# Shaping a nanobody against an archaeal RelE/StbE toxin

The target's chain ends in a phenylalanine, a large aromatic ring with a free backbone carboxylate beside it. The protein is an archaeal mRNA interferase toxin of the RelE/StbE family, from a type II toxin-antitoxin system, and the binder is a nanobody. Nothing here is measured: every structure and every effect on binding is a computed prediction.

Target sequence: MSFKILLHPKAKEFLEKVDNESKRRFKNKIKELTHHPNKGKRLKYSNFWSLRVGDYRVIYEIDEEKKRVIILFIGHRKSVYDDFSKLF

Starting nanobody: QVQLVESGGGLVQAGGSLRLSCAASGSISGFLIMGWYRQAPGKQREVVATSIGDDNISYADSVKGRFTISRDNDKNTVDLQMNNLKPEDTADYYCRAVSAKSFSDQKEYWGQGTQVTVSS

Predicted structure:
């Protein structure tokens, strides 16, 4: 079973700003969600998830109906959840 | 309909403590986000503390080490324990909750506020 990975513009913007080594590391970790969408930790009371990549977190949403993983936001663990909460 | 009701505000001497409580009423299974905000006269509203899911907590730098947010997800309450209060903590304190199953399916709620006054 395979999920399609979609990048929200904010996540794409983040990846475009990091160095090539970091970009490759994030992309490899995100690619794991293609076959293992539940690899991250679920944010309780939602369909949002958080995937650890070193000191960073990748916030994503799983759409089971359409078999999609939507990468919404990437940020440092100390600020990512607060910054994510401001999008609401 | 969901309503948030704050309680626990009041007048306290500097160095003292208060505990704010926010209770959500209505038929709801829980919130992705619960948090506390404050607004002093003539200032912009600022975040004090947020809890996202069960265990992702953040604090404003000005309150770290003095304030503690806690949630009771069974009762849909969020509390703010405020210790070592300072006059600059004087503000109206507001509870915020967000119900969000997905990015496109979300609702935001605010309480009416509770006043905290810290005298020197």
């Amino acid at each position: 079973m395979s999920f399609k990975i979609l990048l929200h513009p904010k996540a794409k913007e983040f990846l475009e700003k990091v160095d090539n080594e970091s970009k490759r590391r994030f992309k490899n970790k995100i690619k794991e969600l293609t076959h293992h969408p539940n690899k991250g930790k679920r944010l309780k009371y939602s369909n949002f998830w958080s995937l650890r990549v070193g000191d960073y977190r990748v916030i994503y949403e799983i759409d089971e109906e359409k078999k999609r993983v939507i990468i919404l936001f990437i940020g440092h663990r100390k600020s990512v959840y607060d910054d994510f909460s401001k999008l609401f | 309909q969901v309503q948030l009701v704050e309680s626990g505000g009041g007048l306290v001497q500097a160095g003292g403590s208060l505990r704010l409580s926010c209770a959500a009423s209505g038929s709801i299974s829980g919130f992705l986000i619960m948090g506390w905000y404050r607004q002093a006269p003539g200032k912009q509203r600022e975040v004090v503390a947020t809890s996202i899911g069960d265990d992702n907590i953040s604090y404003a730098d000005s309150v770290k080490g003095r304030f503690t947010i806690s949630r009771d997800n069974d009762k849909n309450t969020v509390d703010l324990q405020m210790n070592n209060l300072k006059p600059e903590d004087t503000a109206d304190y507001y509870c915020r909750a967000v119900s969000a199953k997905s990015f496109s399916d979300q609702k935001e709620y605010w309480g009416q506020g509770t006043q905290v006054t810290v005298s020197s």

Numbering is sequential along each chain, rather than by an antibody scheme. At the start, the binder's CDR1 and CDR3 surround that terminal residue, Phe88, while CDR2 faces the target's Lys41, Lys44 and Tyr81. Each trial mutates the best design so far, called the parent, and is compared with it.

## Trial 1: S58T

Q: After S58T in CDR2, how well does the nanobody bind?

A: About as well as before, by prediction, so the parent stays. Ser58 only grazes the target's Asp82. Threonine, with its extra methyl, rests against it, and binder Ile52 reaches target Ser85, but neither contact brings a clear benefit.

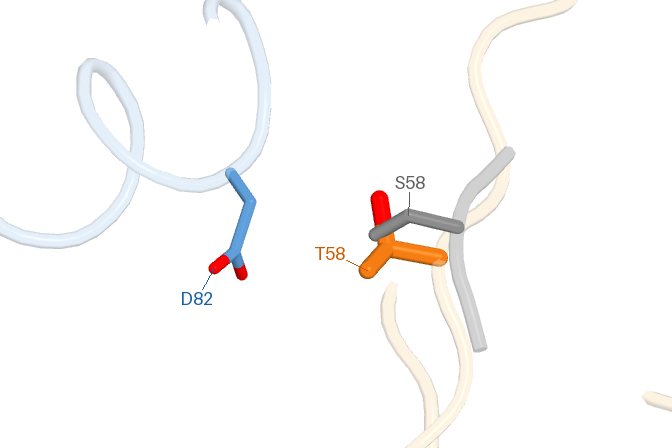
S58T beside target Asp82, with the old side chain in gray, the new one in orange and target residues in blue. Only one of the repeated predictions is pictured each time, with dashes for its possible hydrogen bonds; the description keeps to bonds found in a majority of the models.

## Trial 2: I52V

Q: Would I52V in CDR2 make binding weaker or stronger?

A: Stronger, the model predicts, and this variant becomes the parent. Isoleucine and valine both lie against the target's Tyr81, so the contacts do not explain the gain. Perhaps the shorter branched side chain fits more comfortably.

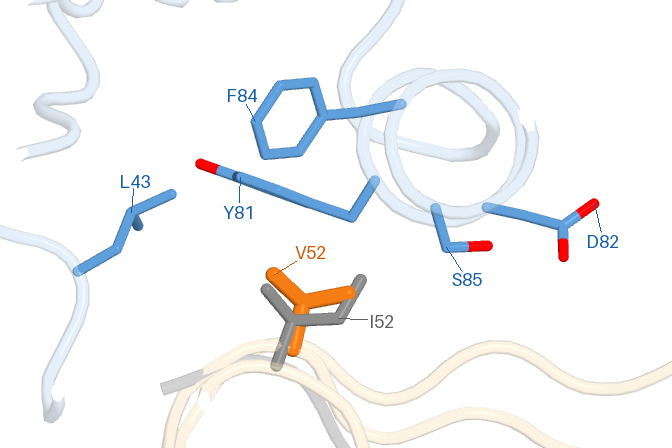
I52V with target Leu43, Tyr81, Asp82, Phe84 and Ser85.

## Trial 3: K101P

Q: Does K101P in CDR3 compromise binding?

A: No, predicted binding is intact but no better, and the parent stays. Proline keeps a backbone-to-backbone hydrogen bond with the target's Asn47, suggesting that the lysine side chain is dispensable. Elsewhere, binder Phe103 gains a backbone hydrogen bond to target Glu61, while binder Leu32 leaves target Ser46.

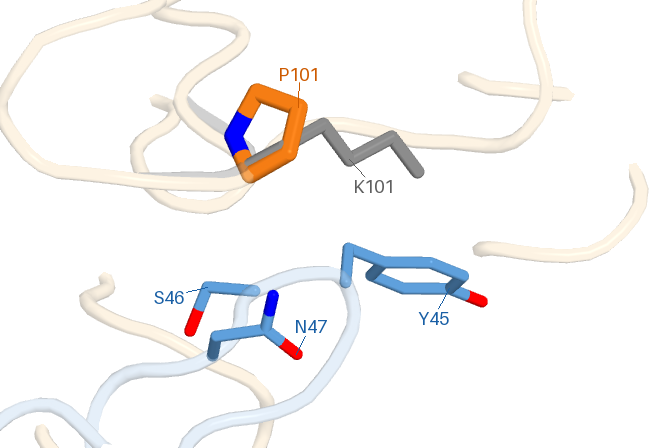
K101P with target Tyr45, Ser46 and Asn47.

## Trial 4: S29V/R96Q

Q: Does the nanobody bind better with S29V in CDR1 and R96Q in CDR3?

A: No, it is predicted to bind far worse, and both mutations are dropped. In the parent, Ser29 brushes target Tyr45, and Arg96 hydrogen-bonds to the backbone of target Ser85 and Phe88. The variant cannot be placed reliably, so its contacts are unknown. Losing a positive charge near the target's terminus is a plausible cause, but neither mutation is tested alone.

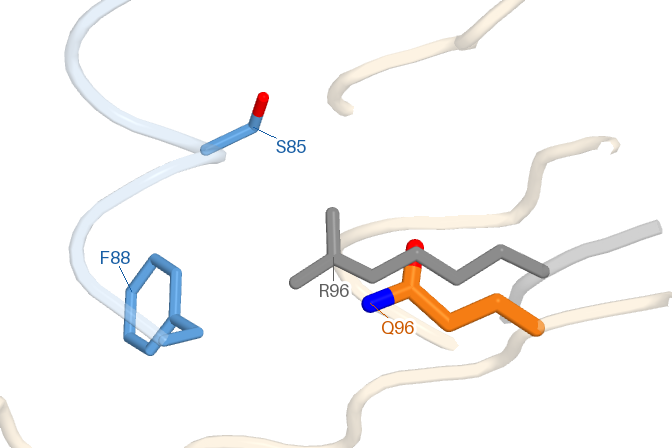
R96Q with target Ser85 and Phe88.

## Trial 5: V98R

Q: Does V98R in CDR3 gain or lose affinity?

A: It loses predicted affinity and is set aside. Val98 sits against the target's Phe88. Arginine keeps that contact and hydrogen-bonds to the backbone of Ser85 and Phe88, while binder Phe103 reaches target Leu72. However, binder Leu32 and Ile33 lose Phe88, and Arg96 loses its bond to it. The bulky newcomer seems to displace its neighbours.

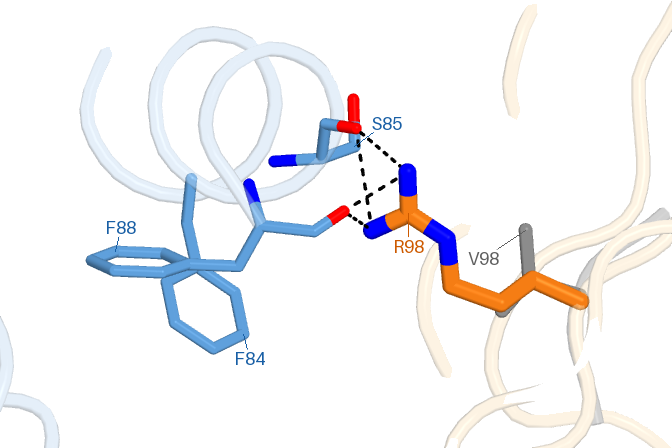
V98R with target Phe84, Ser85 and Phe88.

## Trial 6: L32F

Q: How well does the nanobody bind after L32F in CDR1?

A: Better, by prediction, making this the new parent. Leu32 nestles among the target's Leu43, Ser46, Phe48 and Phe88. Phenylalanine keeps them all and reaches Phe84, probably filling this largely aromatic pocket more completely.

Binder Arg71, Ala100 and Phe103 also gain contact with target Tyr45, Phe48 and His8, respectively. Binder Arg96 loses its bond to target Ser85, and Lys101 its backbone-to-backbone bond with target Asn47.

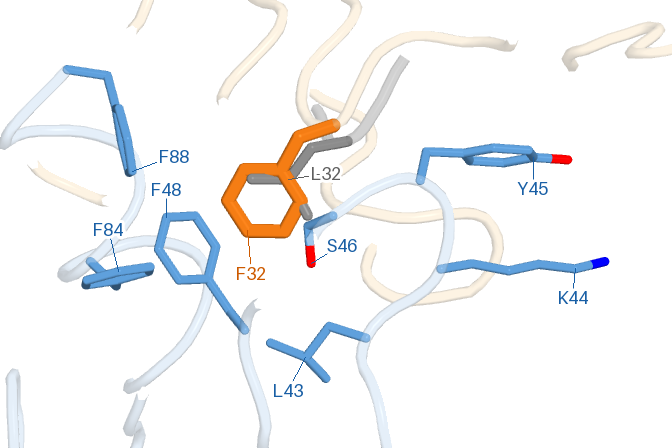
L32F with target Leu43, Ser46, Phe48, Phe84 and Phe88.

## Trial 7: G53P

Q: Would the G53P variant bind more weakly than the parent, or more strongly?

A: Much more weakly, the model predicts, so glycine stays. Gly53, in CDR2, skims the target's Lys44 and Tyr45. Proline presses against both, but binder Asp54 loses its contact and salt bridge with Lys44, and binder Arg71 leaves Tyr45. The rigid ring may prevent a loop shape that glycine allows.

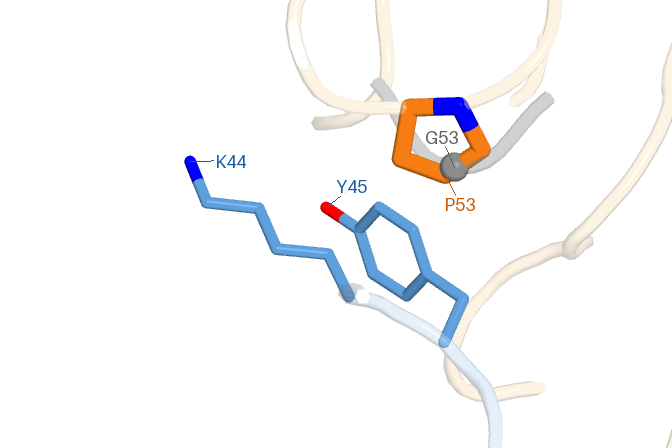
G53P with target Lys44 and Tyr45.

## Trial 8: G30R

Q: Is binding compromised by G30R in CDR1?

A: No, predicted binding holds about level, and the parent is unchanged. Gly30 hardly reaches the target's Tyr45, whereas arginine lies against it. Binder Asp54 also meets Tyr45, and binder Thr50 hydrogen-bonds to target Asp82. Restraining a long, flexible side chain may offset these additions.

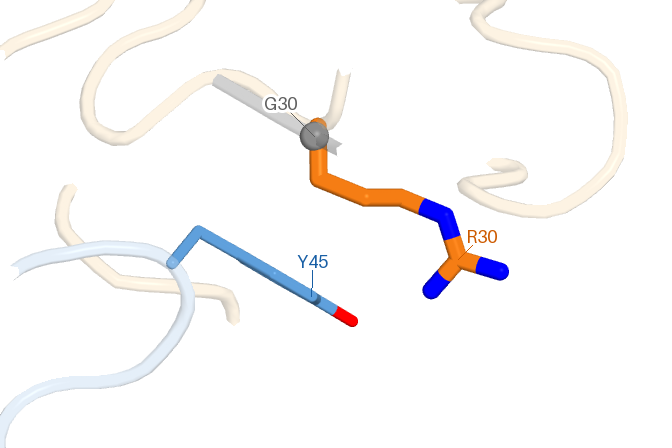
G30R beside target Tyr45.

## Trial 9: F32G

Q: Does F32G improve binding?

A: No, predicted binding is worse, and Phe32 stays. Glycine gives up the ring's contacts with target Leu43, Ser46, Phe48, Phe84 and Phe88, and binder Phe103 loses Phe48. New hydrogen bonds form from the Gly32 backbone to target Tyr45, and from binder Thr50 and Arg96 to target Asp82 and Ser85. They apparently cannot compensate for an emptied hydrophobic pocket.

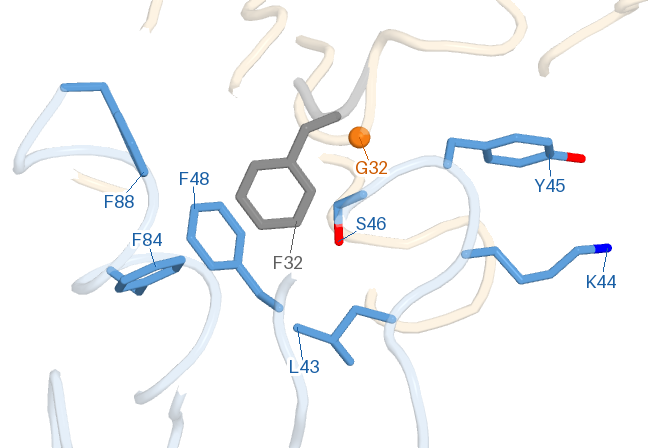
F32G with target Leu43, Tyr45, Ser46, Phe48, Phe84 and Phe88.

## Trial 10: F32Y

Q: With F32Y, is affinity gained or lost?

A: A great deal of predicted affinity is lost, and the mutation is dropped. Tyrosine retains the target's Ser46, Phe48, Phe84 and Phe88 but loses Leu43, and binder Val52 comes away from target Tyr81. The pocket may lack room or a partner for the hydroxyl, which would explain why one added oxygen appears costlier than removing the whole ring.

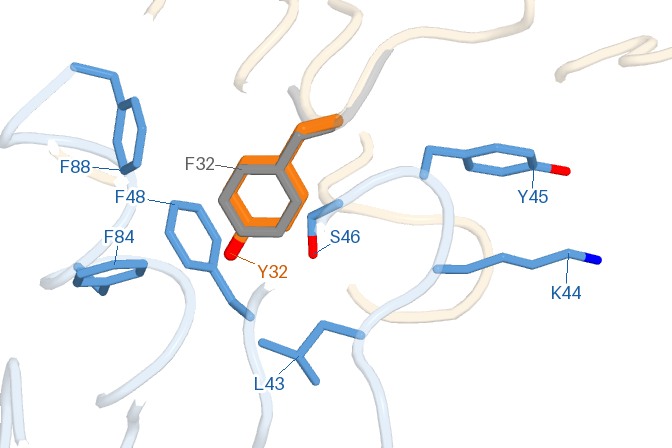
F32Y with target Leu43, Ser46, Phe48, Phe84 and Phe88.

## Trial 11: K101Y

Q: After K101Y, how well does the nanobody bind?

A: About as well as before, in the model, so the parent stands. Tyrosine makes the same backbone hydrogen bond to the target's Asn47 as lysine does. Together with the proline result, this suggests that the side chain here matters little.

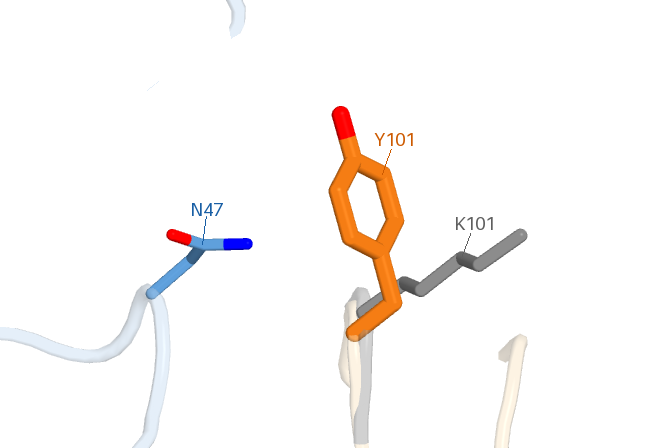
K101Y beside target Asn47.

## Trial 12: A100G

Q: Would A100G in CDR3 weaken binding or strengthen it?

A: It is expected to weaken it, so alanine stays. Ala100 touches the target's Phe48, while glycine holds no lasting contact. The methyl group probably helps cover that ring, and glycine may also loosen the loop.

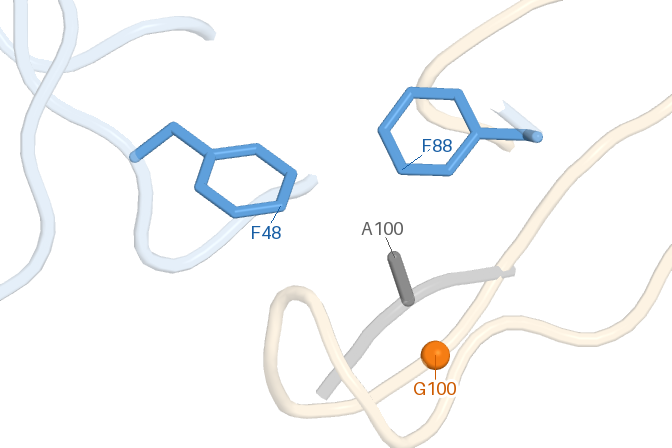
A100G with target Phe48 and Phe88.

## Trial 13: S58Y

Q: Does S58Y compromise binding?

A: No, predicted binding is about the same, and the parent stays. Ser58 now both touches and hydrogen-bonds to the target's Asp82. Tyrosine keeps only the touch, while binder Thr50 supplies a bond to Asp82. Binder Asp54 replaces Arg71 against target Tyr45, and binder Arg96 switches its bond from target Phe88 to Ser85. These exchanges seem to balance, and, as with threonine, the position looks tolerant.

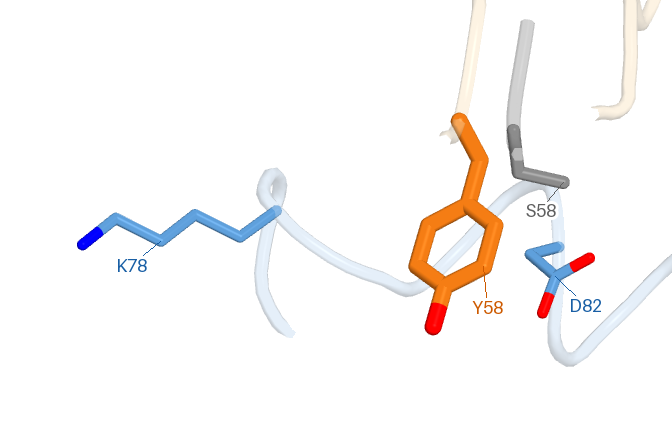
S58Y with target Lys78 and Asp82.

## Trial 14: I28N/Q106S

Q: Does the nanobody bind better with I28N in CDR1 and Q106S in CDR3?

A: Yes, it is predicted to bind better, and the pair is carried into a new parent. Neither isoleucine nor asparagine at 28 makes a lasting target contact, and serine at 106 sits against the target's Phe88 as glutamine does. The contacts leave the gain unexplained, and neither mutation can be credited alone.

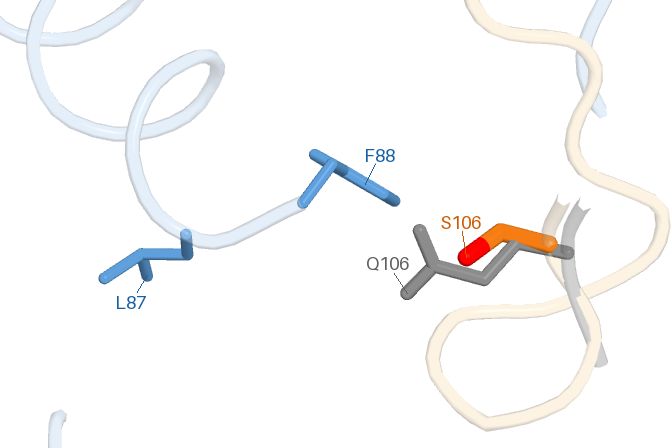
Q106S with target Leu87 and Phe88.

## Trial 15: N56D

Q: Does the N56D variant gain or lose affinity?

A: It loses predicted affinity heavily and is discarded. Asn56, in CDR2, rests on the target's Tyr81, which aspartate scarcely reaches. The shapes are similar, so charge is the likely cause: a carboxylate is costly to shield from water and would follow the binder's already acidic Asp54 and Asp55.

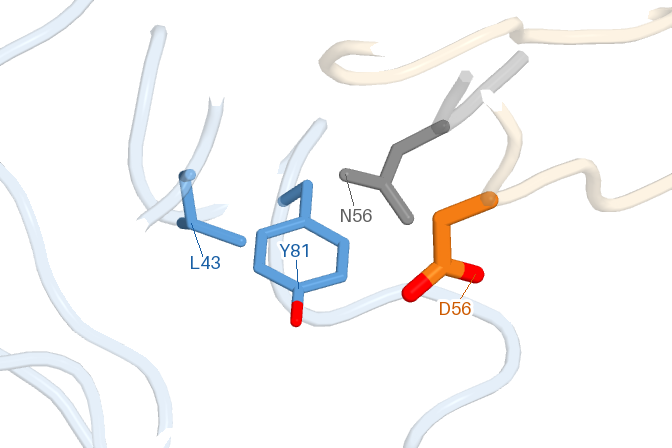
N56D with target Leu43 and Tyr81.

## Trial 16: F32L/A100Q

Q: How well does the nanobody bind after F32L/A100Q?

A: Far less well, by prediction, so the parent stays. Leucine at 32 loses the target's Phe84 but keeps the other pocket contacts. Glutamine at 100 retains target Phe48 and adds Phe88. Undoing the mutation of trial 6 probably costs something, and a larger polar side chain may crowd these rings, but their shares cannot be separated.

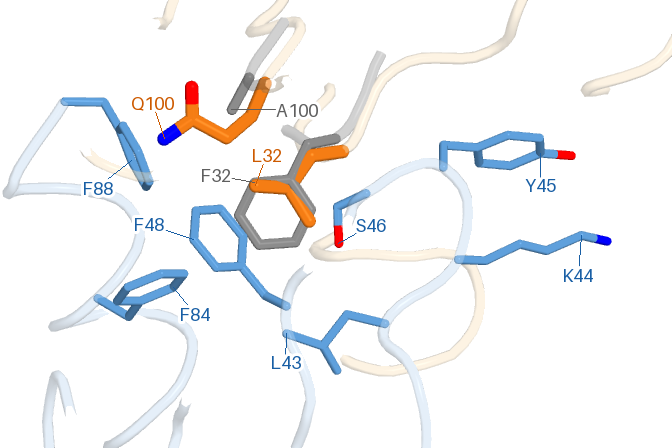
F32L/A100Q with target Leu43, Ser46, Phe48, Phe84 and Phe88.

## The resulting design

The best design comes from trial 14 and carries I28N/L32F/I52V/Q106S. It is predicted to bind far better than the starting nanobody, with a confidently modelled interface.

Final nanobody: QVQLVESGGGLVQAGGSLRLSCAASGSNSGFFIMGWYRQAPGKQREVVATSVGDDNISYADSVKGRFTISRDNDKNTVDLQMNNLKPEDTADYYCRAVSAKSFSDSKEYWGQGTQVTVSS

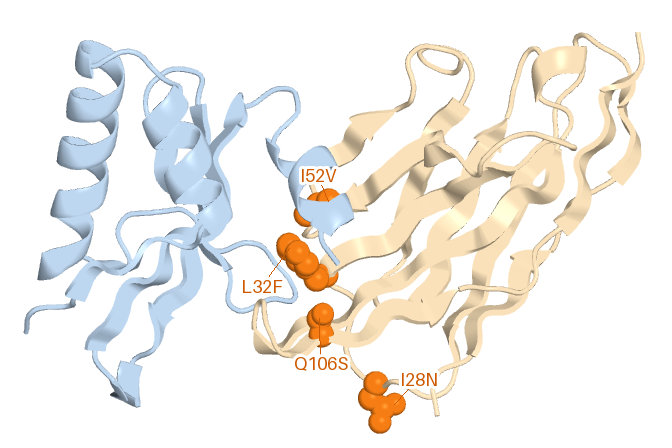
The whole final complex, with the target in pale blue, the binder in pale orange and side chains that differ from the start as orange spheres.

## What this target wants

The predictions favor close hydrophobic cover for the target's Phe48, Phe84 and Phe88. At binder position 32, phenylalanine does better than leucine, glycine or tyrosine. Around it, they favor valine over arginine at 98 and alanine over glycine at 100. Binder Ile33 and Phe103, both untested, complete the cluster, and Arg96 bonds to the target's terminal backbone.

In CDR2, they favor valine at 52 and neutral asparagine at 56 against target Tyr81, with glycine at 53. The binder's Asp54 and Asp55 pair with the target's Lys44 and Lys41. Binder Asn28 and Ser106 are supported only as a pair, while positions 30, 58 and 101 tolerate the substitutions tried.

The predictions argue against a hydroxyl or a cavity at 32, proline at 53, negative charge at 56, a long charged side chain at 98, and the pairs S29V/R96Q and F32L/A100Q. Added contacts count for little when they disturb those already in place.